# Nanobody design against an Hpt domain-containing protein

The target was an Hpt domain-containing protein from Magnetococcales, possibly a single domain of it.

Target sequence: MTEEADTLQVHIDQELAEIIPSYLENRHKDILRLTDLLAKRDFETMRVLGHRMKGSGAGYGLEEVSHIGAAMEQAARNQQPEILSTLIQDLVRYLERLEIVYT

Starting nanobody, numbered sequentially along the chain: QVQLVESGGGLVQAGDSLRLSCAASGRTSDFIYMGWFRQAPGKERERVASIYLLANLPDYADSVKGRFTISRDNAKRTLYLQMNTLKPEDTAVYYCAAKDRYRSYYWGQGTQVTVSS

Co-folded model of the target and the binder:
């Protein structure tokens, strides 16, 4: 019965309940792709993925995804691999902590 | 059904090393994260280290970076925590945890680690 205090509760409109799981699964796929792209130093493709995340997160109530996407787009444009590595970890950590409460 | 069983805790001196093990059984193929958490008396449970399994990305709390190493034996479905240069501040009950793709958490029973000065 020891619930972890390290969770981030996000309240999302019940109308989105059917699509949020799929949206989150695609973010895990993005992490896989971004990790591979960083190893290959393919910053342009990382920029494009960052741009897509920037544009979508807030619309689902997942504002942190949009913030990470924006930062990733900028870091990729500037070819900053250490910052990109940190941002991938930020996304991993965000998804780990995320707890959805539908309202 | 999923079970996580920790072992390897004990009483050691400051500066010593310990290696914790976590054996996972049951339906484990859906795990996305595995990790180690700890809870000291009077404190909230805190993340020590975790692995994002899909991309094999470890992450560590600042307090243990450089001293602890998380690893996994995929064939045996065992998670490890190598704890070097132990300090009295590391004294806690250590828990193995996993989170699956359905956002369910699973916790082991915990193993006590006590580091005397």
């Amino acid at each position: 019965m020891t619930e972890e205090a390290d969770t981030l509760q996000v309240h999302i409109d019940q109308e989105l309940a059917e699509i949020i799981p799929s949206y989150l699964e695609n973010r895990h796929k993005d992490i896989l792709r971004l990790t591979d792209l960083l190893a290959k130093r393919d910053f342009e493709t990382m920029r494009v993925l960052g741009h897509r995340m920037k544009g979508s997160g807030a619309g689902y109530g997942l504002e942190e995804v949009s913030h990470i996407g924006a930062a990733m787009e900028q870091a990729a444009r500037n070819q900053q691999p250490e910052i990109l590595s940190t941002l991938i970890q930020d996304l991993v950590r965000y998804l780990e902590r995320l707890e959805i409460v539908y309202t | 059904q999923v079970q996580l069983v920790e072992s390897g805790g004990g009483l050691v001196q400051a500066g010593d090393s310990l290696r914790l093990s976590c054996a996972a059984s049951g339906r484990t193929s859906d795990f996305i994260y595995m990790g180690w958490f700890r809870q000291a008396p009077g404190k909230e449970r805190e993340r020590v280290a975790s692995i994002y399994l899909l991309a094999n990305l470890p992450d560590y709390a600042d307090s243990v970076k450089g001293r602890f190493t998380i690893s996994r034996d995929n064939a045996k479905r065992t998670l490890y925590l190598q704890m070097n240069t132990l300090k009295p501040e590391d004294t806690a009950v250590y828990y193995c945890a996993a989170k699956d793709r359905y956002r369910s958490y699973y916790w082991g029973q915990g193993t006590q680690v006590t580091v005397s000065s």

All structures and changes in binding were predicted computationally, and none was confirmed by measurement.

## 1. Y52R and R103K

The binder's Tyr52, in CDR2, hydrogen-bonded to target His28 and lay against Ile31 and Val92. Its Arg103, in CDR3, touched target Leu24 and Leu98 and bonded to the backbone of Leu95 and Leu98. The mutant ranked far lower than the starting design and had no reliable binding pose. Arginine probably suited the greasy Ile31/Val92 patch poorly, though either edit could have been responsible.

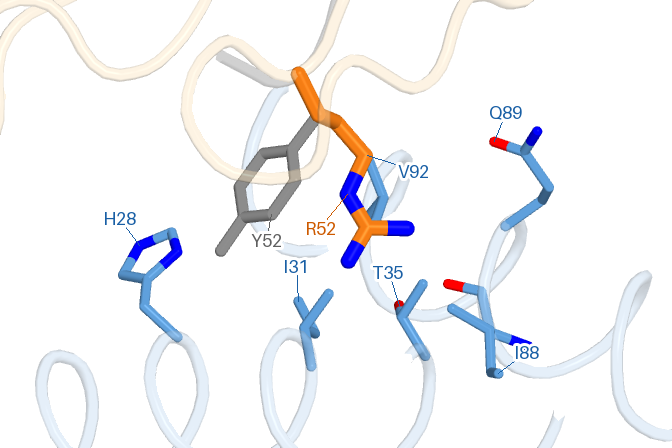
Y52R overlaid on the earlier pose near target His28, Ile31 and Val92, with the old side chain gray, the new one orange and target residues blue. Here and below, any dashes link polar atoms that lie close in one sampled model; the description keeps to bonds found in a majority of the models.

## 2. Y52R and L54I

The same Tyr52 edit was paired with one at nearby Leu54, which rested on target His28 and Leu32. Predicted affinity fell sharply, and no pose could be trusted. Because isoleucine preserves leucine's hydrophobic character, suspicion fell mainly on the recurring arginine.

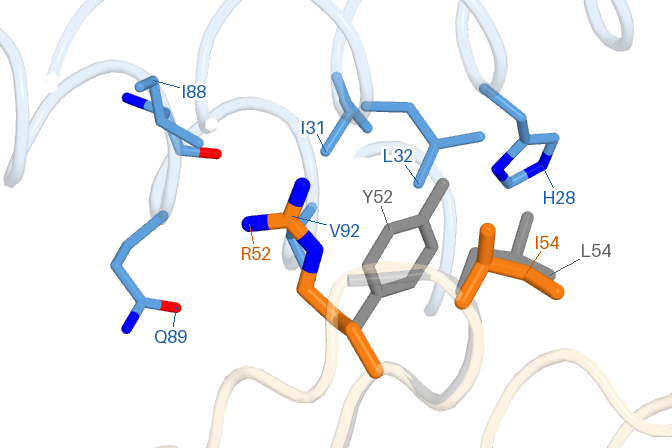
Y52R and L54I overlaid on the earlier pose near target His28, Ile31, Leu32 and Val92.

## 3. Y52A and A55P

Tyr52 lost its ring, while CDR2's Ala55, which only grazed target Leu32 and Thr35, became proline. The pair was predicted to be strongly deleterious, leaving the binder's position uncertain. Alanine could neither cover the hydrophobic patch nor bond to target His28 through its side chain, and proline may have distorted the loop.

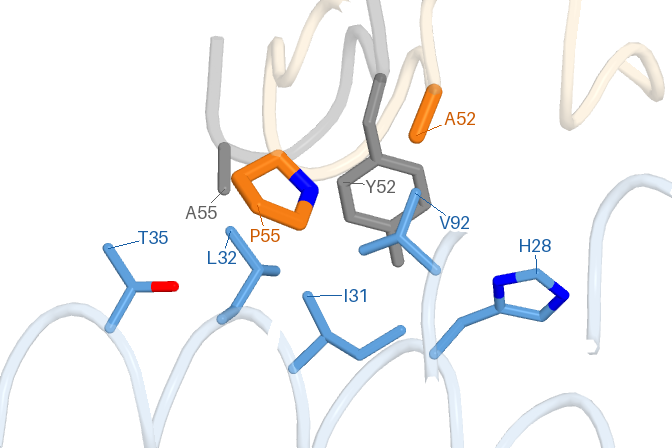
Y52A and A55P with target His28, Ile31, Leu32, Thr35 and Val92.

## 4. I32A and A55L

The binder's Ile32, in CDR1, brushed target His28, and Ala55 had only its light contact with target Leu32 and Thr35. This mutant ranked higher and became the incumbent.

Ala32 remained peripheral, but Leu55 settled against both of its target neighbors. Elsewhere, binder Arg47 gained a backbone hydrogen bond with target Asp6, Lys99 bonded to the backbone of target Leu95, and Tyr102 met target Pro21. Leucine plausibly covered nonpolar helix surface beyond alanine's reach, although neither edit was tested alone.

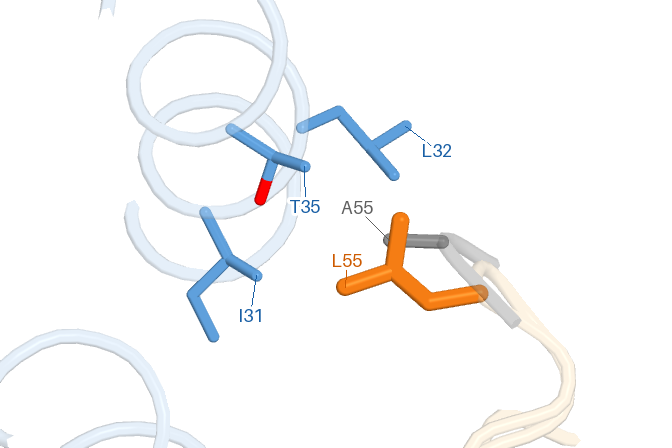
A55L beside target Ile31, Leu32 and Thr35.

## 5. Y33M and R103Y

CDR1's Tyr33 lay against target His28, Val92, Leu95 and Glu96, hydrogen-bonding to the backbone of Val92 and Glu96. In the incumbent, Arg103 only skimmed target Leu24 and the target's own Tyr102. The edits were predicted to destabilize the complex greatly.

The pose shifted, and Met33 touched only target Glu96. Tyr103 reached target Leu24, Leu95 and Leu98 and hydrogen-bonded with His28 and Ile100, but binder Tyr52 lost its His28 bond and Ile31 contact. The new CDR3 contacts apparently could not compensate for those surrendered by CDR1 and CDR2.

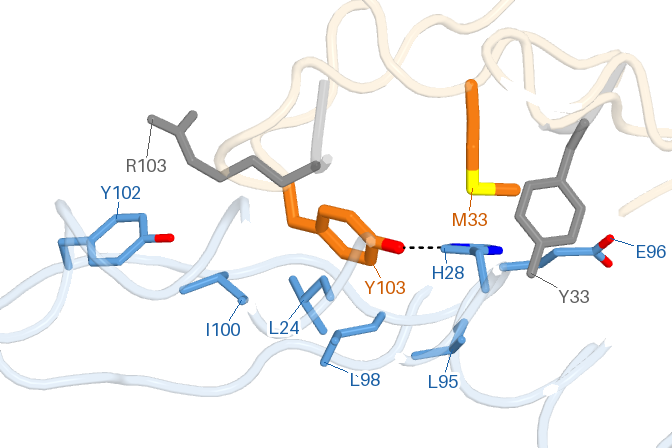
Y33M and R103Y among target Leu24, His28, Leu95, Glu96, Leu98 and Ile100.

## 6. R101V and Y105V

Both edits were in CDR3, where Arg101 leaned on target His28 and Tyr105 hydrogen-bonded to the backbone of target Glu96. Predicted affinity rose, and both were carried into the new incumbent.

Val101 nestled against target Glu25 and His28, while Val105 made no lasting contact. Binder Arg103 regained its backbone bonds to target Leu95 and Leu98, but the Arg47–Asp6, Leu55–Leu32 and Lys99–Leu95 contacts (binder residue first) disappeared. Compact valine may have seated the loop better, though this mixed exchange did not clearly explain the gain.

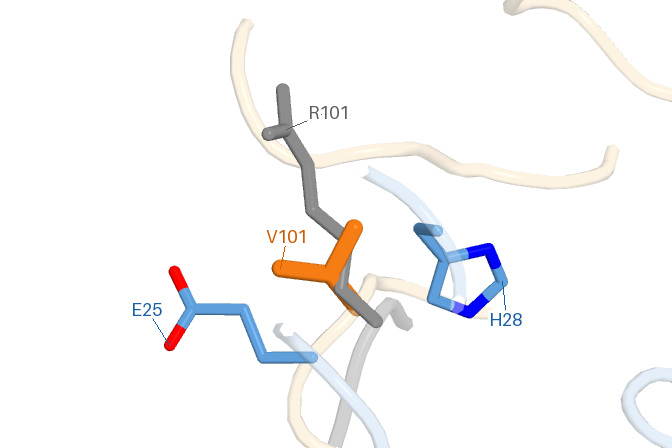
R101V beside target Glu25 and His28.

## 7. Y33E

This single edit removed the tyrosine that contacted target His28, Leu95 and Glu96 and bonded to the backbone of Val92 and Glu96. The mutant was expected to be a much weaker binder and found no dependable pose. Glutamate lacked both the ring and the hydrogen-donating hydroxyl, and its charge probably repelled target Glu96.

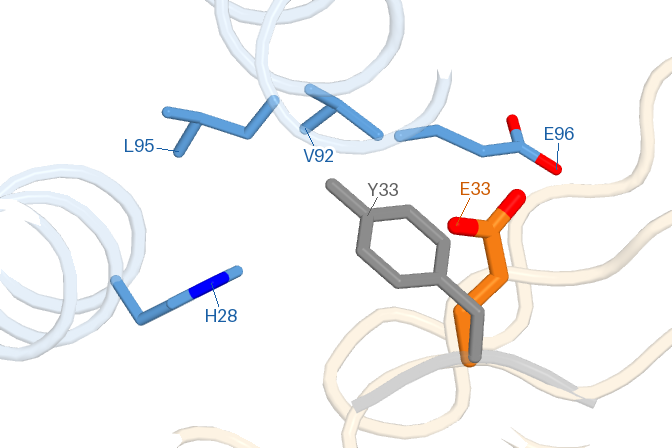
Y33E overlaid on the earlier pose near target His28, Val92, Leu95 and Glu96.

## 8. Y52F and L55R

Tyr52 gave up the hydroxyl available for bonding to target His28, and Leu55, then resting on target Ile31 and Thr35, became charged. The mutant ranked far below the incumbent, with its docking unresolved. Either the missing hydroxyl or arginine on a largely nonpolar surface could have accounted for this.

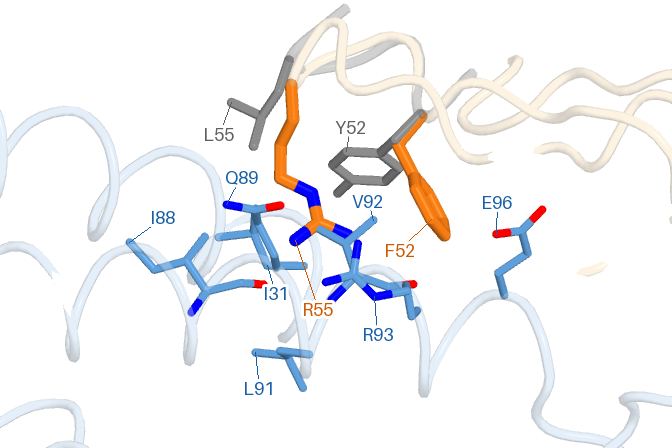
Y52F and L55R overlaid on the earlier pose near target Ile31, Ile88, Gln89 and Val92.

## 9. S50T

Ser50, in CDR2, hydrogen-bonded to target Glu96. Replacing it with threonine was predicted to be neutral, so serine stayed. Thr50 preserved the bond and added close contact with Glu96; binder Tyr102 gained a bond to target Glu25, while Leu57 lost touch with target Val92. Either small hydroxyl side chain seemed adequate.

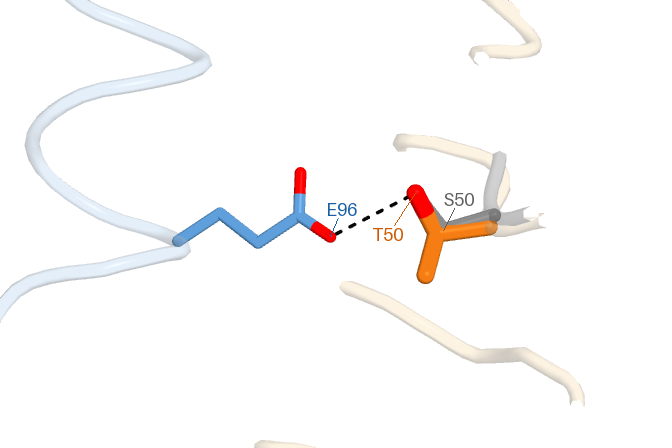
S50T next to target Glu96.

## 10. L54G and Y102F

The binder's Leu54 touched target Leu32, and its Tyr102 lay against target Glu25. Predicted affinity was essentially unchanged, and the incumbent stood. Gly54 hardly reached Leu32, whereas Phe102 kept the Glu25 contact. Unless the effects cancelled, neither the leucine side chain nor this hydroxyl contributed much.

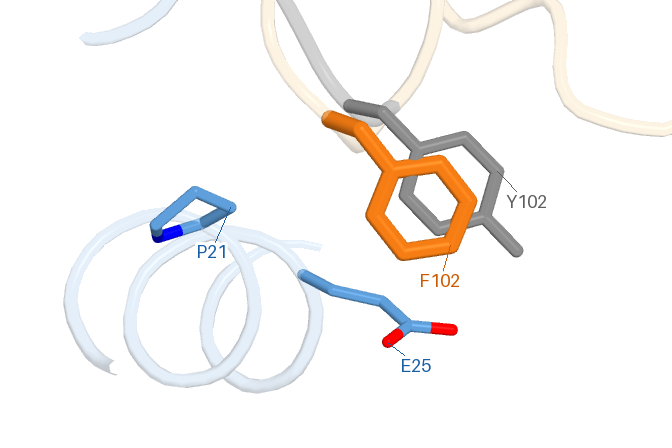
Y102F with target Pro21 and Glu25.

## 11. Y52E and Y102F

Y102F, beside target Glu25, was now combined with an acid in place of the tyrosine spanning target His28, Ile31 and Val92. The combination was predicted to be severely deleterious and yielded no credible pose. Since the previous mutant had tolerated Y102F, the likelier cause was Glu52, a charge facing hydrophobic residues.

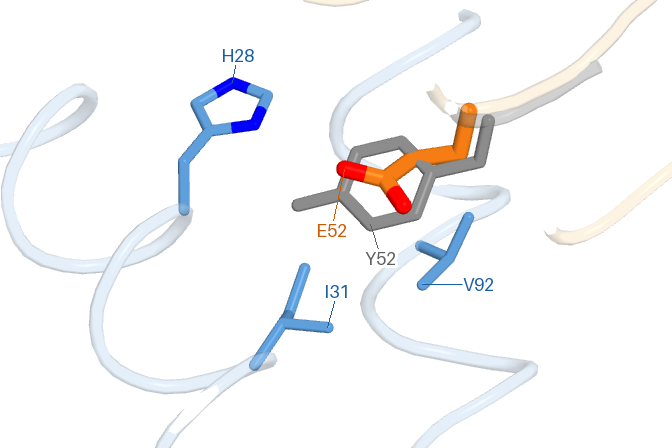
Y52E with target His28, Ile31 and Val92.

## 12. Y33M and Y52L

The binder's Tyr33 and Tyr52, both touching target His28 and hydrogen-bonding to the target, became nonaromatic hydrophobic residues. The mutant ranked much lower and could not be placed reliably. Hydrophobicity alone appeared insufficient, as neither replacement offered a flat ring or a hydroxyl.

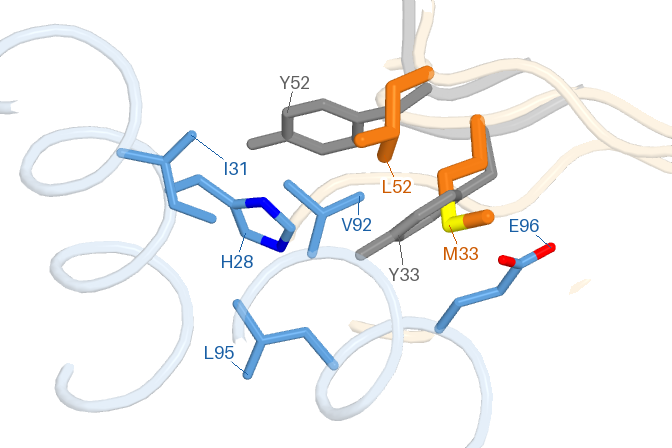
Y33M and Y52L overlaid on the earlier pose near target His28, Ile31, Val92, Leu95 and Glu96.

## 13. K99Y and R103I

In CDR3, Lys99 bonded to the backbone of target Glu96, while Arg103 touched target Leu24 and Leu98 and bonded to the backbone of Leu95 and Leu98. Predicted affinity dropped steeply, with no settled pose. Lysine's amine suits the exposed carbonyls at a helix end, so its loss may have mattered, but Ile103 could also have fitted badly.

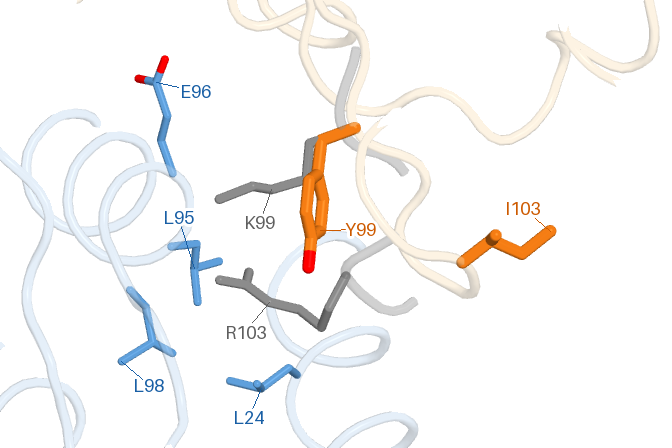
K99Y and R103I overlaid on the earlier pose near target Leu24, Leu95, Glu96 and Leu98.

## 14. Y33D and Y52N

Short polar residues replaced Tyr33 and Tyr52, which together covered target His28, Ile31, Val92, Leu95 and Glu96. A far weaker binder was expected, and its orientation remained uncertain. Both side chains were probably too short to reproduce the tyrosines' contacts, and Asp33 brought negative charge toward target Glu96.

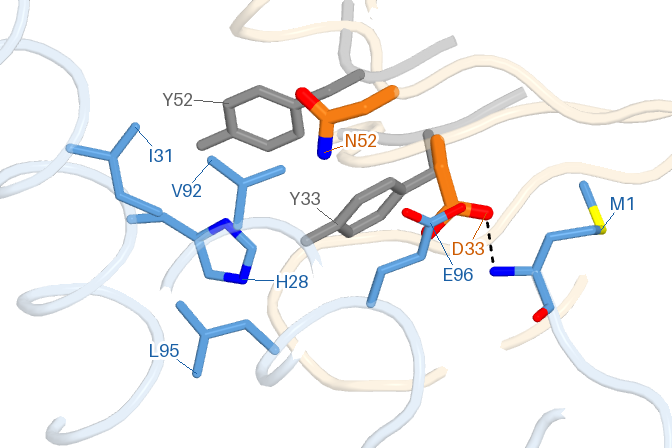
Y33D and Y52N with target His28, Ile31, Val92, Leu95 and Glu96.

## 15. Y33P and K99R

Tyr33 and Lys99 both hydrogen-bonded to the backbone of target Glu96. These edits were predicted to be highly destabilizing, and no convincing complex emerged. Arginine retained lysine's charge, so proline, which removed the aromatic ring and constrained CDR1, was the more plausible cause.

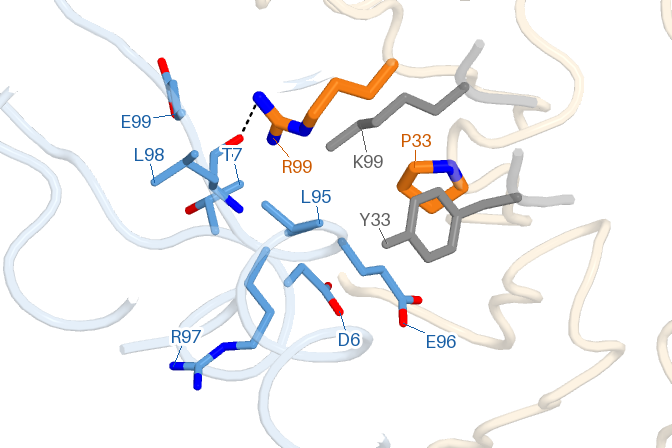
Y33P and K99R with target Leu95, Glu96, Arg97 and Leu98.

## 16. R103G

This edit removed the side chain that touched target Leu24 and Leu98 and bonded to the backbone of Leu95 and Leu98. It was predicted to be beneficial, and the mutant took over as incumbent.

Gly103 merely grazed target Leu24. Binder Arg47 recovered its hold on target Asp6 and Leu55 its contact with target Leu32, while Leu57 left target Val92. Glycine may have relieved crowding or allowed a better CDR3 conformation. Arginine's bonds were evidently dispensable, which also suggested that their loss alone had not caused the earlier setbacks with lysine, tyrosine or isoleucine here.

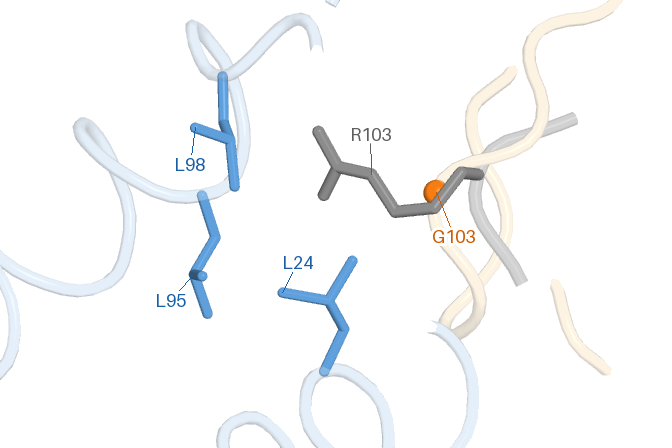
R103G near target Leu24, Leu95 and Leu98.

## 17. Y33H and V101K

Tyr33 still contacted target His28, Val92, Leu95 and Glu96. Val101 sat against target Glu25 and His28, with a backbone-to-backbone bond to Glu25. The mutant ranked lower than the incumbent.

His33 kept the Val92 backbone bond and touched Leu95 and Glu96, but lost the Glu96 bond and His28 contact. Lys101 reproduced valine's contacts, and binder Asp59 lost its salt bridge with target Arg93. Histidine's smaller ring seemed only a partial substitute, though the lysine may have contributed.

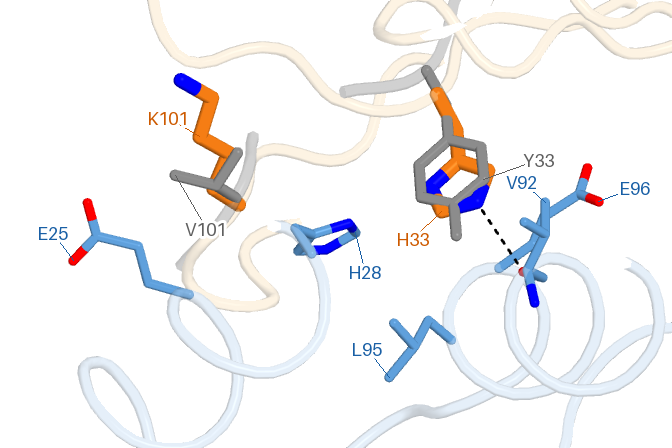
Y33H and V101K with target Glu25, His28, Val92, Leu95 and Glu96.

## 18. Y52Q and L54V

Tyr52 bonded to target His28 and covered Ile31 and Val92, while Leu54 touched target His28 and Leu32. Predicted affinity fell.

Gln52 retained only Val92, and Val54 only Leu32. The charged contacts also rearranged: binder Asp59 paired with target Arg97 but approached Glu96, and binder Arg47 neared target Arg97 instead of Arg93. Losing hold of His28 and Ile31 was the likely cost.

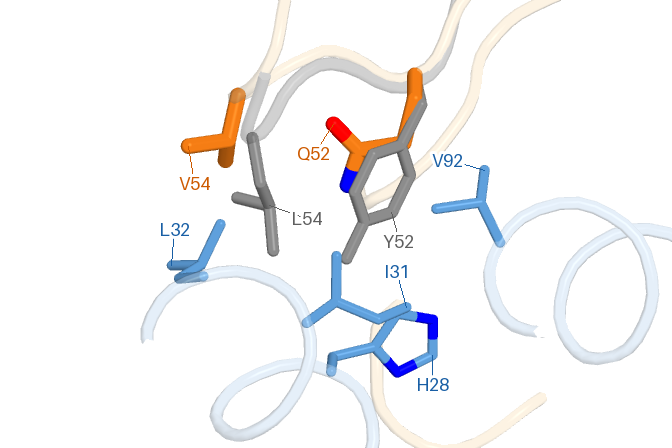
Y52Q and L54V with target His28, Ile31, Leu32 and Val92.

## 19. S50K and V101H

Larger residues replaced Ser50, bonded to target Glu96, and Val101, seated against target Glu25 and His28. The mutant was expected to be a much weaker binder.

Lys50 formed a salt bridge with Glu96. His101 touched valine's partners but lost the backbone bond to Glu25, and binder Arg47 separated from target Asp6 and Arg93. The added bulk may have unseated the binder, outweighing the new charge pair.

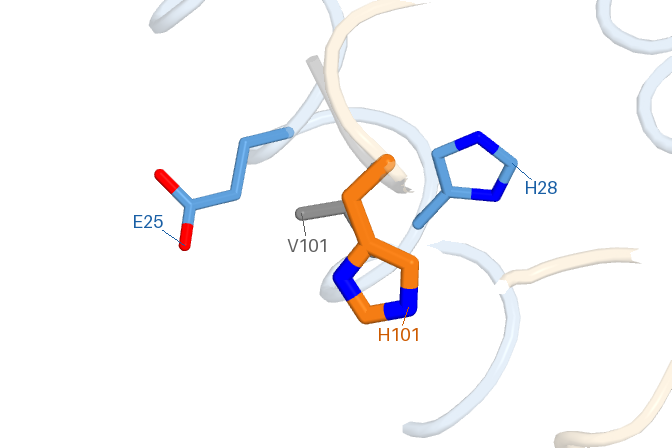
V101H beside target Glu25 and His28.

## What the predictions favor

The best design was mutant 16, carrying I32A, A55L, R101V, R103G and Y105V. It ranked far higher than the start and had a confidently predicted interface.

Final sequence: QVQLVESGGGLVQAGDSLRLSCAASGRTSDFAYMGWFRQAPGKERERVASIYLLLNLPDYADSVKGRFTISRDNAKRTLYLQMNTLKPEDTAVYYCAAKDVYGSVYWGQGTQVTVSS

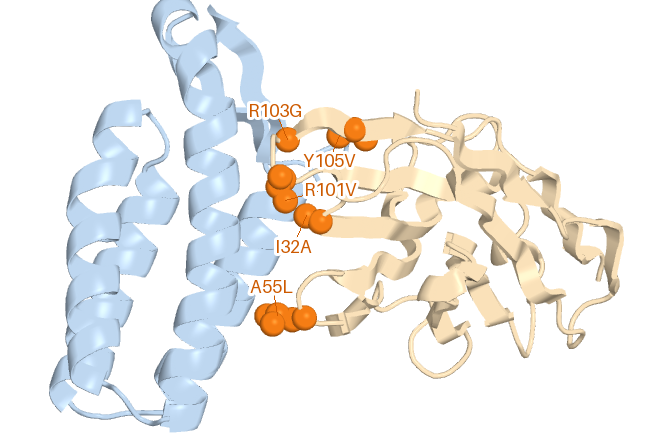
The final complex, with the target pale blue, the binder pale orange and side chains that differ from the start as orange spheres.

The predictions favored tyrosines at binder positions 33 and 52, combining ring contacts with hydrogen bonds across target His28, Ile31, Val92, Leu95 and Glu96. Every mutant that replaced either ranked lower, although only Y33E was tested alone.

Around this core, the favored design had leucine at binder position 55 against target Leu32 and Thr35, a small hydroxyl at 50 for target Glu96, and Asp59 opposite target Arg93. In CDR3, Lys99 bonded to the backbone of target Leu95, Glu96 and Leu98, compact Val101 fitted against target Glu25 and His28, and glycine was preferred to arginine at 103. Binder positions 54 and 102 appeared more forgiving.

The predictions argued against acids at binder position 33, charges facing the target's Ile31/Val92 patch, and added bulk at 50 and 101 together. New contacts were not worth having when the existing tyrosine contacts or backbone bonds were lost with them.